# Designing a minibinder for a YbaK/EbsC family protein

The target is a YbaK/EbsC family protein from Weissella confusa.

Target sequence: MIAGYAGTRTKTLLLNNSNKTEYYLVVMSDNVRLDLKKFQSTVQSTRLSMASPERLKIKLGVTPGSVSIFGLLNNVDHDVHVYFDEQIVSTETLVFHPNDNTQTWFIKTGDVMKFVQEMGFEPNVVAL

Starting binder: MSSLRNGKNKYLQMIVQALYMKAAHILETLNEKAKREGLTEEEIFRQGLEILKKDKVYRKYKDEFVEAVLDGYFDNPQVFRFAEYIKAN

Folding the sequences together gives this model.
């Protein structure tokens, strides 16, 4: 491991069902590709697709490339459902970039879970 | 000055970031209104503050804190880009 490695790098994706009544915020390792069909089966949803830039702004107040849990207070409809890959939850520290891309935050995994709950959302953990 | 924010107050920084993004989103929503109606930055700030003071999340914070969050919003690149967008129209 290179000196200075301190946490698991993550990425965050927003998905929606076809009629845009349900949204899924998925936090996972940034070096793994999401298997949409597996995830659809896991959450028992119809076809899912990546949310458009317009949906990202409306639901989380974010732009493409800046999707994060820090936008959750903007989800006033509470139709975003939060999911974490169990593989990253098993690590002690997660790495996030706040929206402006000028900071890298190293956050204890337990604090991430507590934060999502404090924002009013259930931090579901699943195998991705 | 930042040592408390970097040390024991890291979780507080997460909360403040979320509040900041909520404020920034509301101010960006006003951007289209400002363009359409020619609102000044001062009018946008006052309308944003009025909305935040009515918001269920922001209601539990003192006015001075809410104003400080909005002041910090105007000091970042998003505020600068918002103002540039308004000036371009």
């Amino acid at each position: 491991m290179i000196a200075g490695y301190a946490g698991t790098r993550t990425k965050t994706l927003l998905l929606n069902n076809s009629n845009k009544t349900e949204y899924y915020l998925v936090v996972m390792s940034d070096n793994v590709r999401l298997d949409l069909k597996k995830f659809q089966s896991t959450v028992q949803s119809t076809r899912l697709s990546m949310a458009s830039p317009e949906r990202l702004k409306i639901k989380l107040g974010v732009t493409p490339g800046s999707v994060s849990i820090f936008g959750l207070l903007n989800n006033v409809d509470h139709d975003v459902h939060v999911y974490f890959d169990e593989q990253i939850v098993s690590t002690e520290t997660l790495v996030f970039h706040p929206n402006d891309n000028t900071q890298t935050w190293f956050i204890k995994t337990g604090d991430v879970m507590k934060f999502v709950q404090e924002m009013g959302f259930e931090p579901n953990v699943v195998a991705l | 000055m930042s040592s408390l924010r970097n040390g024991k107050n890291k979780y507080l920084q997460m909360i403040v970031q979320a509040l900041y993004m909520k404020a920034a989103h509301i101010l960006e929503t006003l951007n289209e209104k400002a363009k359409r109606e020619g609102l000044t930055e001062e009018e946008i700030f006052r309308q944003g503050l009025e909305i935040l003071k009515k918001d269920k999340v922001y209601r539990k914070y003192k006015d001075e804190f809410v104003e400080a969050v909005l002041d910090g919003y105007f000091d970042n690149p998003q505020v600068f880009r918002f103002a540039e967008y308004i000036k371009a129209n």

All structures and binding outcomes described here are computed predictions, not measurements.

## The N-terminal loop and the face of helix 1

Problem: The starting binder is our first reference, the design a variant must beat. Its loop residue R5 has no steady contact with the target. What does R5→K do?

Solution: Predicted affinity holds about level, and the reference stays. K5 also finds no lasting partner, although binder Q13 now touches target W105. Trading positive side chains outside the interface probably matters little.

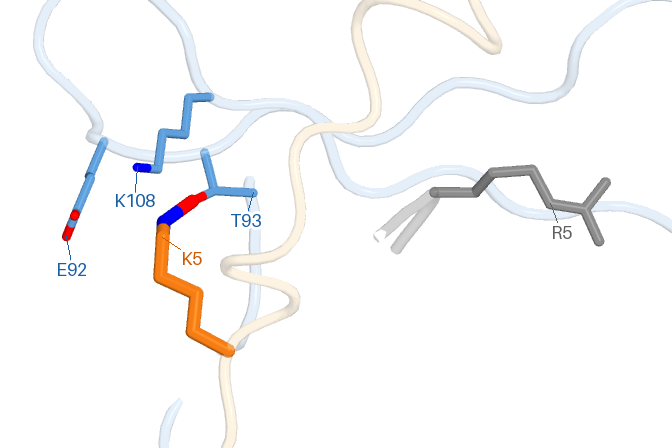
R5→K near target E92, T93 and K108, with the old binder laid onto the new pose and the old side chain gray, the new one orange and target residues blue. Each close-up shows one of several predicted models, with close polar atoms joined by dashes; only those that persist from model to model count as bonds in the text.

Problem: Binder I15 rests on target F115, while T29 has no regular partner. How do I15→V and T29→Q fare together?

Solution: Predicted affinity falls. V15 only grazes F115, and Q29 stays free. Binder Q17 gains a hydrogen bond to target N99, but binder Y11 loses one to the F115 backbone. Valine's shorter reach may be responsible, though neither swap is tested alone.

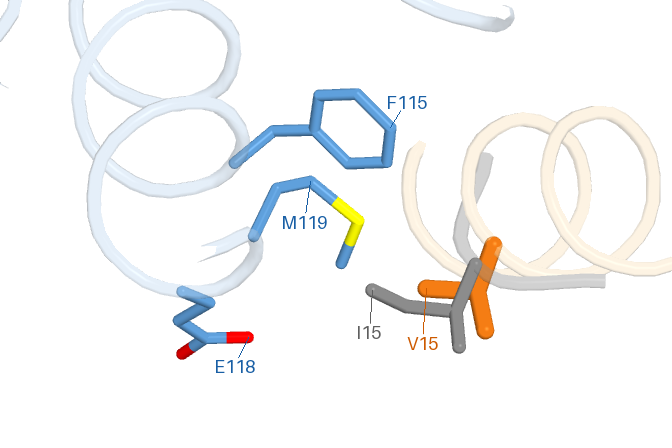
I15→V beside target F115, E118 and M119.

Problem: Binder Q17 lies against the rings of target F70 and W105. What follows from Q17→D?

Solution: Predicted affinity falls steeply, and no reliable bound arrangement emerges. Aspartate is shorter than glutamine and charged, so it probably pays heavily for shedding water beside these aromatic rings.

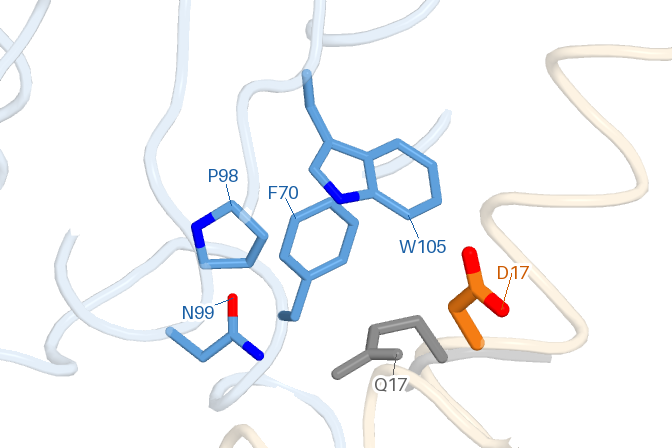
Q17→D with target F70, P98, N99 and W105.

Problem: Binder M21 touches target F70 and G71, and its backbone hydrogen-bonds to target N74. What happens with M21→E?

Solution: There is a large fall in predicted affinity, and the binder cannot be placed with confidence. The likely cause is a carboxylate arriving where a flexible, nonpolar side chain covered F70.

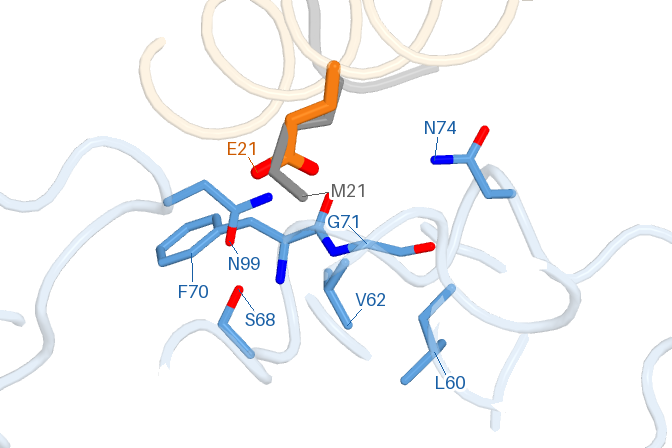
M21→E, laid onto the earlier pose, among target L60, V62, S68, F70, G71, N74 and N99.

Problem: Binder A18 sits against target L73 and F115, and binder L19 also meets L73. What is the effect of A18→G with L19→R?

Solution: Predicted affinity falls sharply, leaving no trustworthy pose to inspect. Glycine removes a methyl group and tends to loosen helices, while arginine brings charge to a nonpolar contact. Either could be responsible.

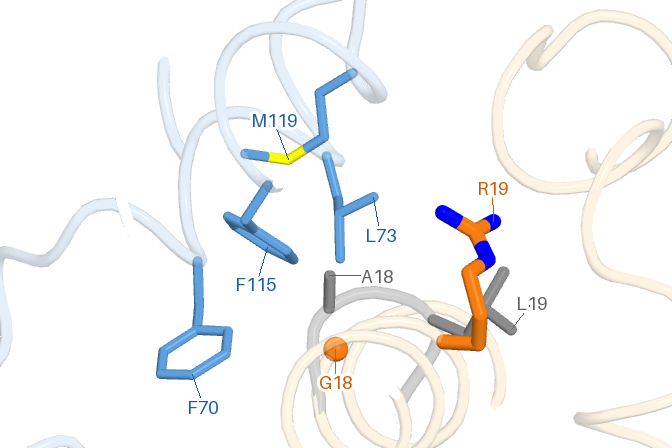
A18→G and L19→R with target F70, L73, F115 and M119.

## Around target F115 and L73

Problem: Binder Y11 touches target D111, K114, F115 and E118, hydrogen-bonding to E118 and to the backbone of K114 and F115. Binder I15 shares F115. How does Y11→W with I15→S compare?

Solution: The pair makes predicted affinity fall a long way, and the binder's placement becomes uncertain. Tryptophan may crowd the tyrosine's site, or small, polar serine may leave F115 poorly covered.

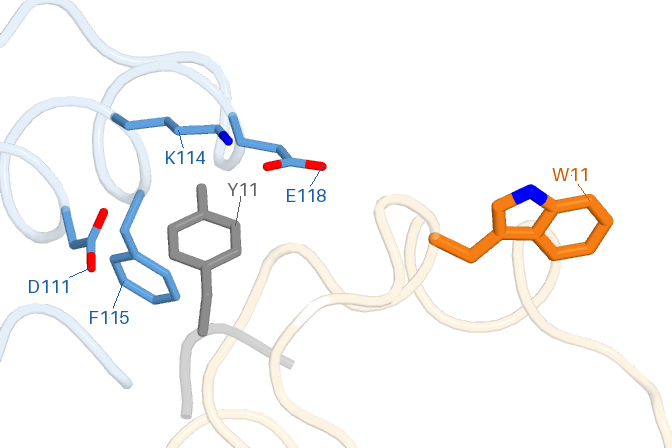
Y11→W, laid onto the earlier pose, with target D111, K114, F115 and E118.

Problem: The reference is still the starting binder, with I15 against target F115. What does I15→W do alone?

Solution: Predicted affinity rises greatly, and this variant becomes the reference. W15 spans target F115, E118 and M119. Its broad ring plausibly covers enough of this target helix to outweigh the losses: binder Y11's hydrogen bond to the F115 backbone, binder A18's contact with F115, and binder M21's contact with target G71.

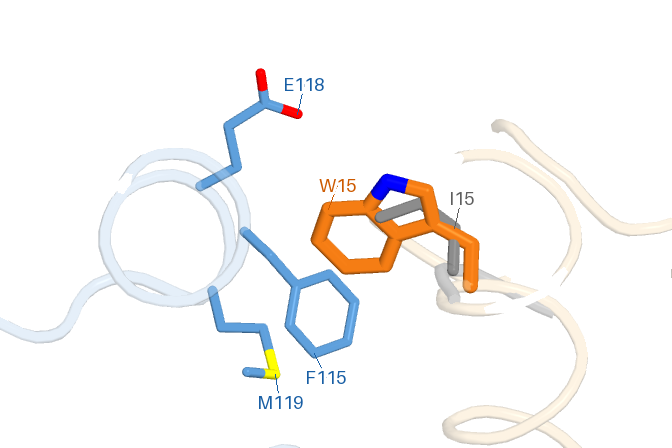
I15→W beside target F115, E118 and M119.

Problem: With W15 carried forward, binder L19 still leans on target L73. Where does L19→E lead?

Solution: Predicted affinity falls. E19 scarcely reaches L73, and binder K22 loses its hydrogen bond to that residue's backbone. Leucine against leucine buries nonpolar surface, a job that a charged side chain probably does poorly.

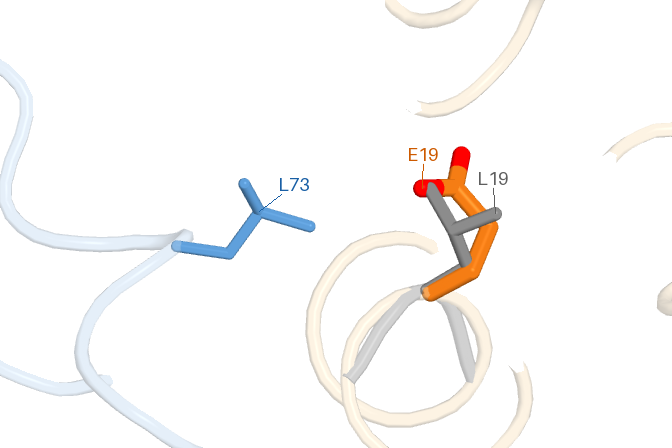
L19→E next to target L73.

Problem: Binder D55 also touches target L73, from a loop. What comes of D55→M?

Solution: Predicted affinity is about the same, so D55 stays. M55 touches L73 too, and binder A18 regains target F115. Since both charged and nonpolar side chains serve, this position may remain partly exposed to water.

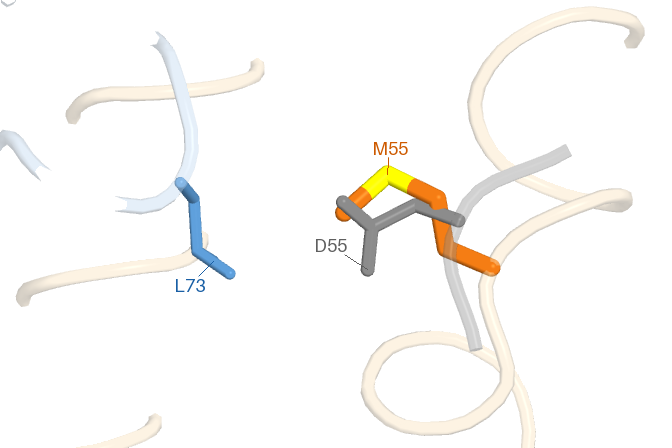
D55→M next to target L73.

Problem: Binder K10 just brushes target F106. Binder Y11 lies on target D111, K114 and F115 and hydrogen-bonds to E118. What happens with K10→T and Y11→L?

Solution: Predicted affinity rises, and both swaps join the reference. T10 has no steady contact here, while L11 touches D111 and F115 without the hydrogen bond. Binder A18 also returns to F115. Leucine may fit more easily beside the bulky binder W15, but the gain belongs to the pair.

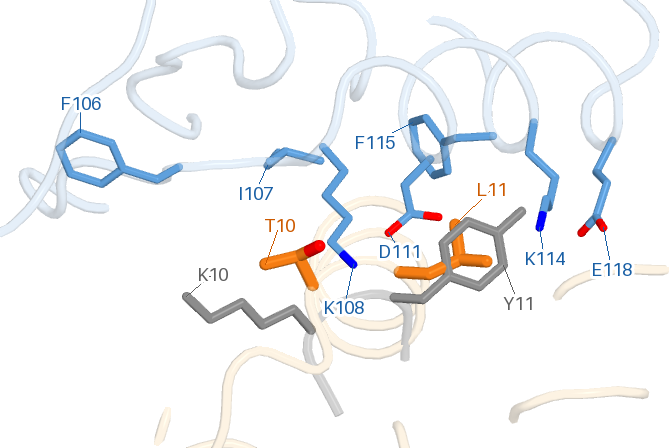
K10→T and Y11→L with target F106, I107, K108, D111, K114, F115 and E118.

Problem: Binder A18 now meets both target L73 and F115. How does A18→T fare?

Solution: A steep fall in predicted affinity follows. T18 keeps the same partners, but binder L19 loses L73. Threonine's branched, partly polar side chain probably wedges apart surfaces that alanine lets close, and it is less suited to a helix.

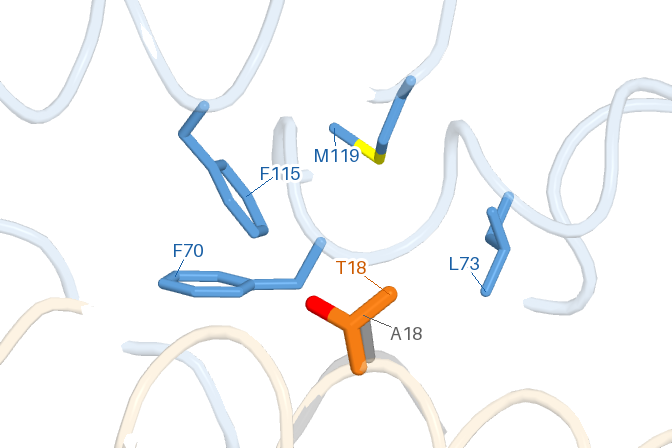
A18→T among target F70, L73, F115 and M119.

Problem: Binder W15 covers target F115, E118 and M119. With T10 and L11 now in the binder, what does the reversal W15→I do?

Solution: Predicted affinity rises, making this variant the reference. I15 touches only E118, and binder L11 leaves target D111. However, binder V57 reaches target M119, and binder K60 forms a salt bridge with E118. Removing the large ring may let helix 3 approach. Tryptophan was favored alongside K10 and Y11, so the preference at position 15 appears to depend on its neighbors.

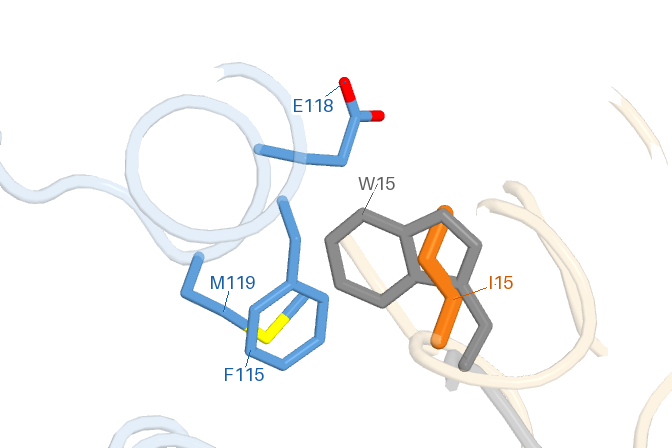
W15→I beside target F115, E118 and M119.

## The N-terminus and the stretch facing target P98 and K57

Problem: Binder K8, early in helix 1, makes no lasting target contact. What does reversing its charge with K8→E do?

Solution: Predicted affinity hardly moves, and K8 is kept. E8 is equally unengaged, presumably too far from the target for its charge to matter.

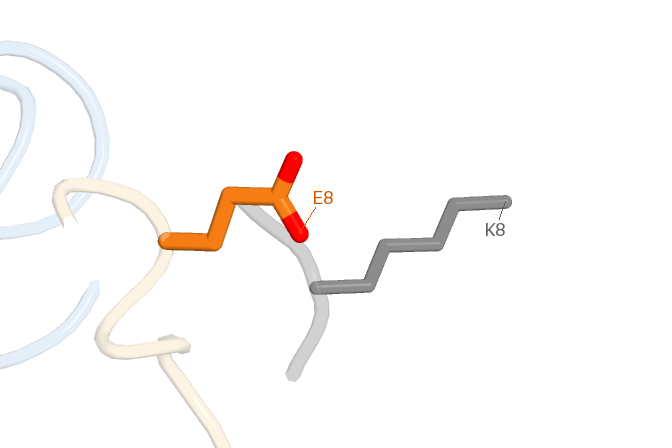
K8→E, with the old binder laid onto the new pose and no target residue close enough to draw.

Problem: Binder Q17 touches target F70, P98 and W105, while binder H25 meets target K57, G61 and N74. What follows from Q17→F with H25→Y?

Solution: The reference stands, as predicted affinity is essentially unchanged. Both positions keep their partners, F17 adds target N99, and Y25 hydrogen-bonds to the K57 backbone. Binder A18 loses target L73, so gains and losses may cancel. In this pairing, position 17 accepts an uncharged ring, in contrast to the earlier aspartate.

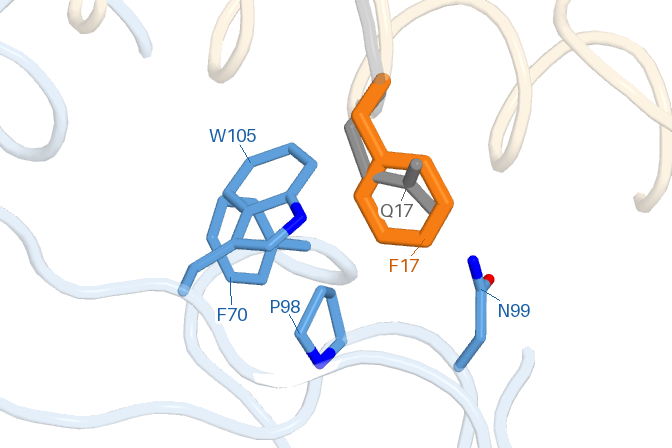
Q17→F with target F70, P98, N99 and W105.

Problem: Binder S2 sits in the N-terminal loop without a regular target partner. What is the effect of S2→A?

Solution: Predicted affinity stays roughly where it was, and the swap is dropped. A2 also remains free of the target, so the lost hydroxyl probably had no role in binding.

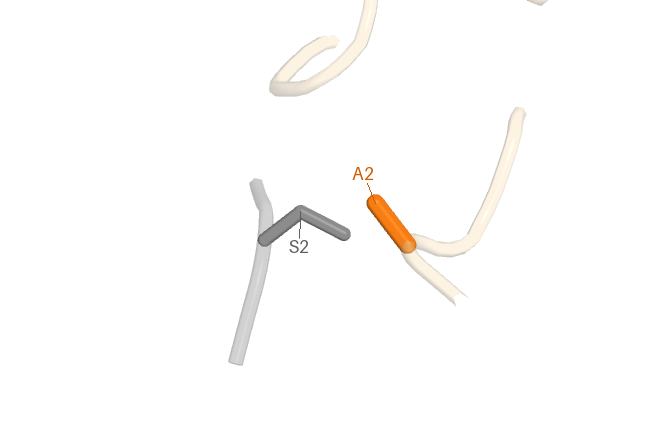
S2→A, with the old binder laid onto the new pose and no target residue within drawing range.

## Contacts with target W105, F115 and L73

Problem: Binder L11 rests on target K114 and F115, and binder Q13 on target W105. How do L11→F and Q13→D fare?

Solution: Predicted affinity shows little change, so neither is kept. F11 extends to target E118, D13 still touches W105, and the backbone of binder M21 hydrogen-bonds to target N74. The ring seems to fit, but the added contacts bring no net benefit.

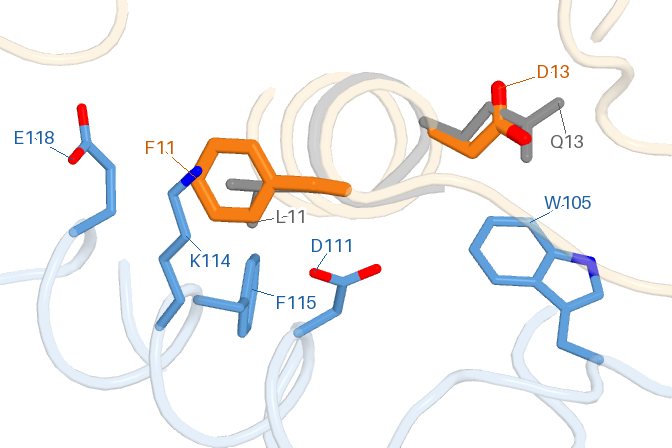
L11→F and Q13→D with target W105, D111, K114, F115 and E118.

Problem: Starting again from binder L11 on target K114 and F115, what does L11→V do?

Solution: Predicted affinity falls sharply. V11 keeps both partners and adds target D111, but the binder shifts. Its R5 and T10 meet target F106 and D111 respectively, while its Q13, D55 and V57 lose target W105, L73 and M119. Valine, shorter and branched nearer the backbone, may draw this end inward at the expense of the rest.

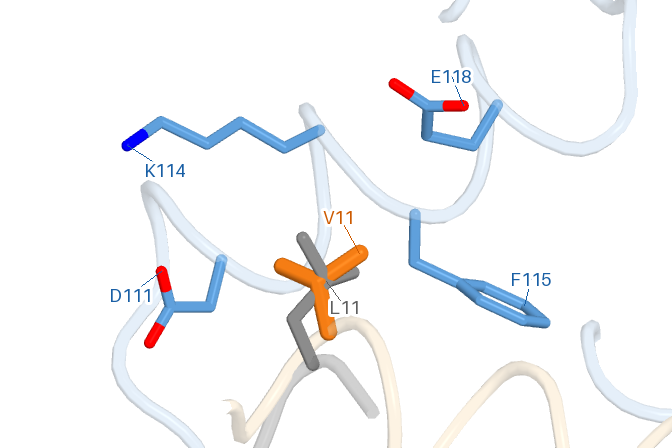
L11→V with target D111, K114, F115 and E118.

Problem: Binder K22 lies along target L73 and hydrogen-bonds to its backbone. What happens with K22→E?

Solution: The result is a large fall in predicted affinity. E22 touches target N74 instead, and binder D55 also loses L73. Lysine can donate a hydrogen bond to a backbone carbonyl and charged glutamate cannot, which likely explains much of the loss.

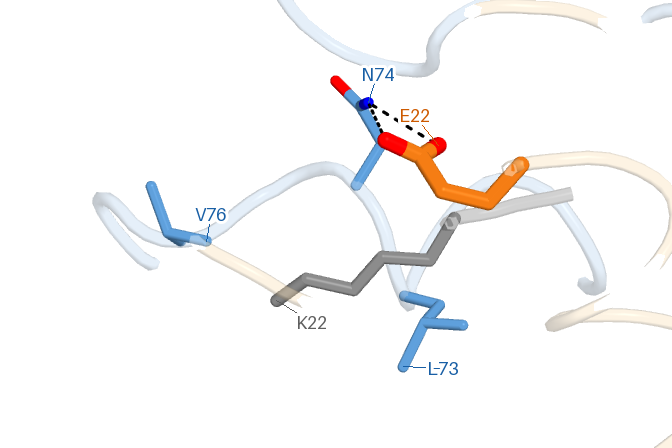
K22→E near target L73, N74 and V76.

Problem: Binder M14 nestles among target F70, W105, I107, V112 and F115. Where does M14→Y lead?

Solution: Predicted affinity falls far below that of the reference. Y14 keeps these partners except V112, and binder Q17 loses target P98. Flexible methionine probably follows this nonpolar pocket in a way that a rigid ring with a polar tip cannot.

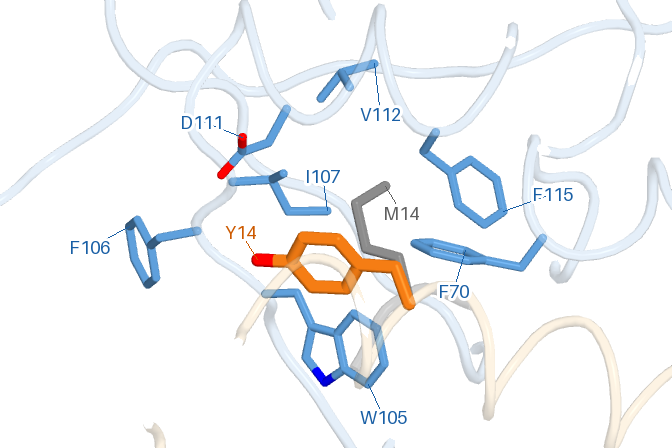
M14→Y among target F70, W105, F106, I107, D111, V112 and F115.

## The whole interface

The best design overall is the reference produced by W15→I, with predicted affinity far above the start. Because position 15 returns to isoleucine, it differs from the starting binder only by K10→T and Y11→L. Its interface is modelled with confidence, and in that model binder T10 touches target I107.

Final binder: MSSLRNGKNTLLQMIVQALYMKAAHILETLNEKAKREGLTEEEIFRQGLEILKKDKVYRKYKDEFVEAVLDGYFDNPQVFRFAEYIKAN

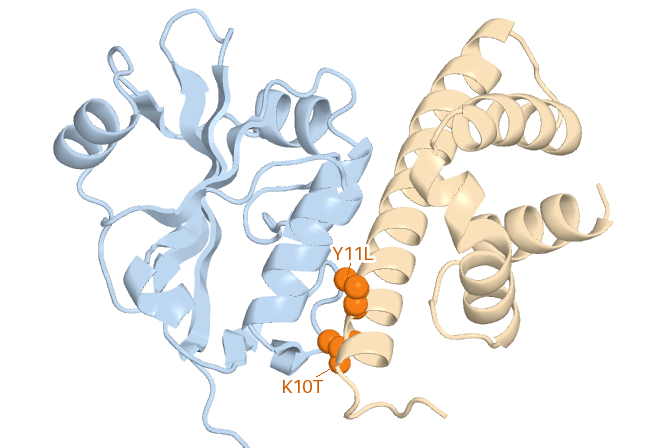
The final complex, with the target pale blue, the binder pale orange and side chains that differ from the start as orange spheres.

The predictions favor a binder helix that lays uncharged side chains across target F70, L73, W105 and F115. On the binder, that means flexible methionine at 14 and 21, small alanine at 18 and leucine at 19. Position 17 suits glutamine and tolerates phenylalanine when paired with Y25.

Binder positions 10, 11 and 15 are best chosen together. Tryptophan at 15 is favored beside K10 and Y11, but T10, L11 and I15 give the highest predicted affinity. In that design, helix 3 also contributes, with binder V57 on target L73 and M119, and binder K60 and Y61 bonding to target E118. Further along helix 1, the predictions favor lysine at 22 as a donor to the target's L73 backbone. The salt bridge from binder E28 to target K57 is present but untested.

The predictions argue against acidic residues at binder positions 17, 19, 21 and 22, valine at 11, threonine at 18 and tyrosine at 14. Swaps tried at 2, 5, 8 and 55 make little difference. What this target appears to reward is a close, largely nonpolar fit along helix 1 that leaves the surrounding polar contacts in reach.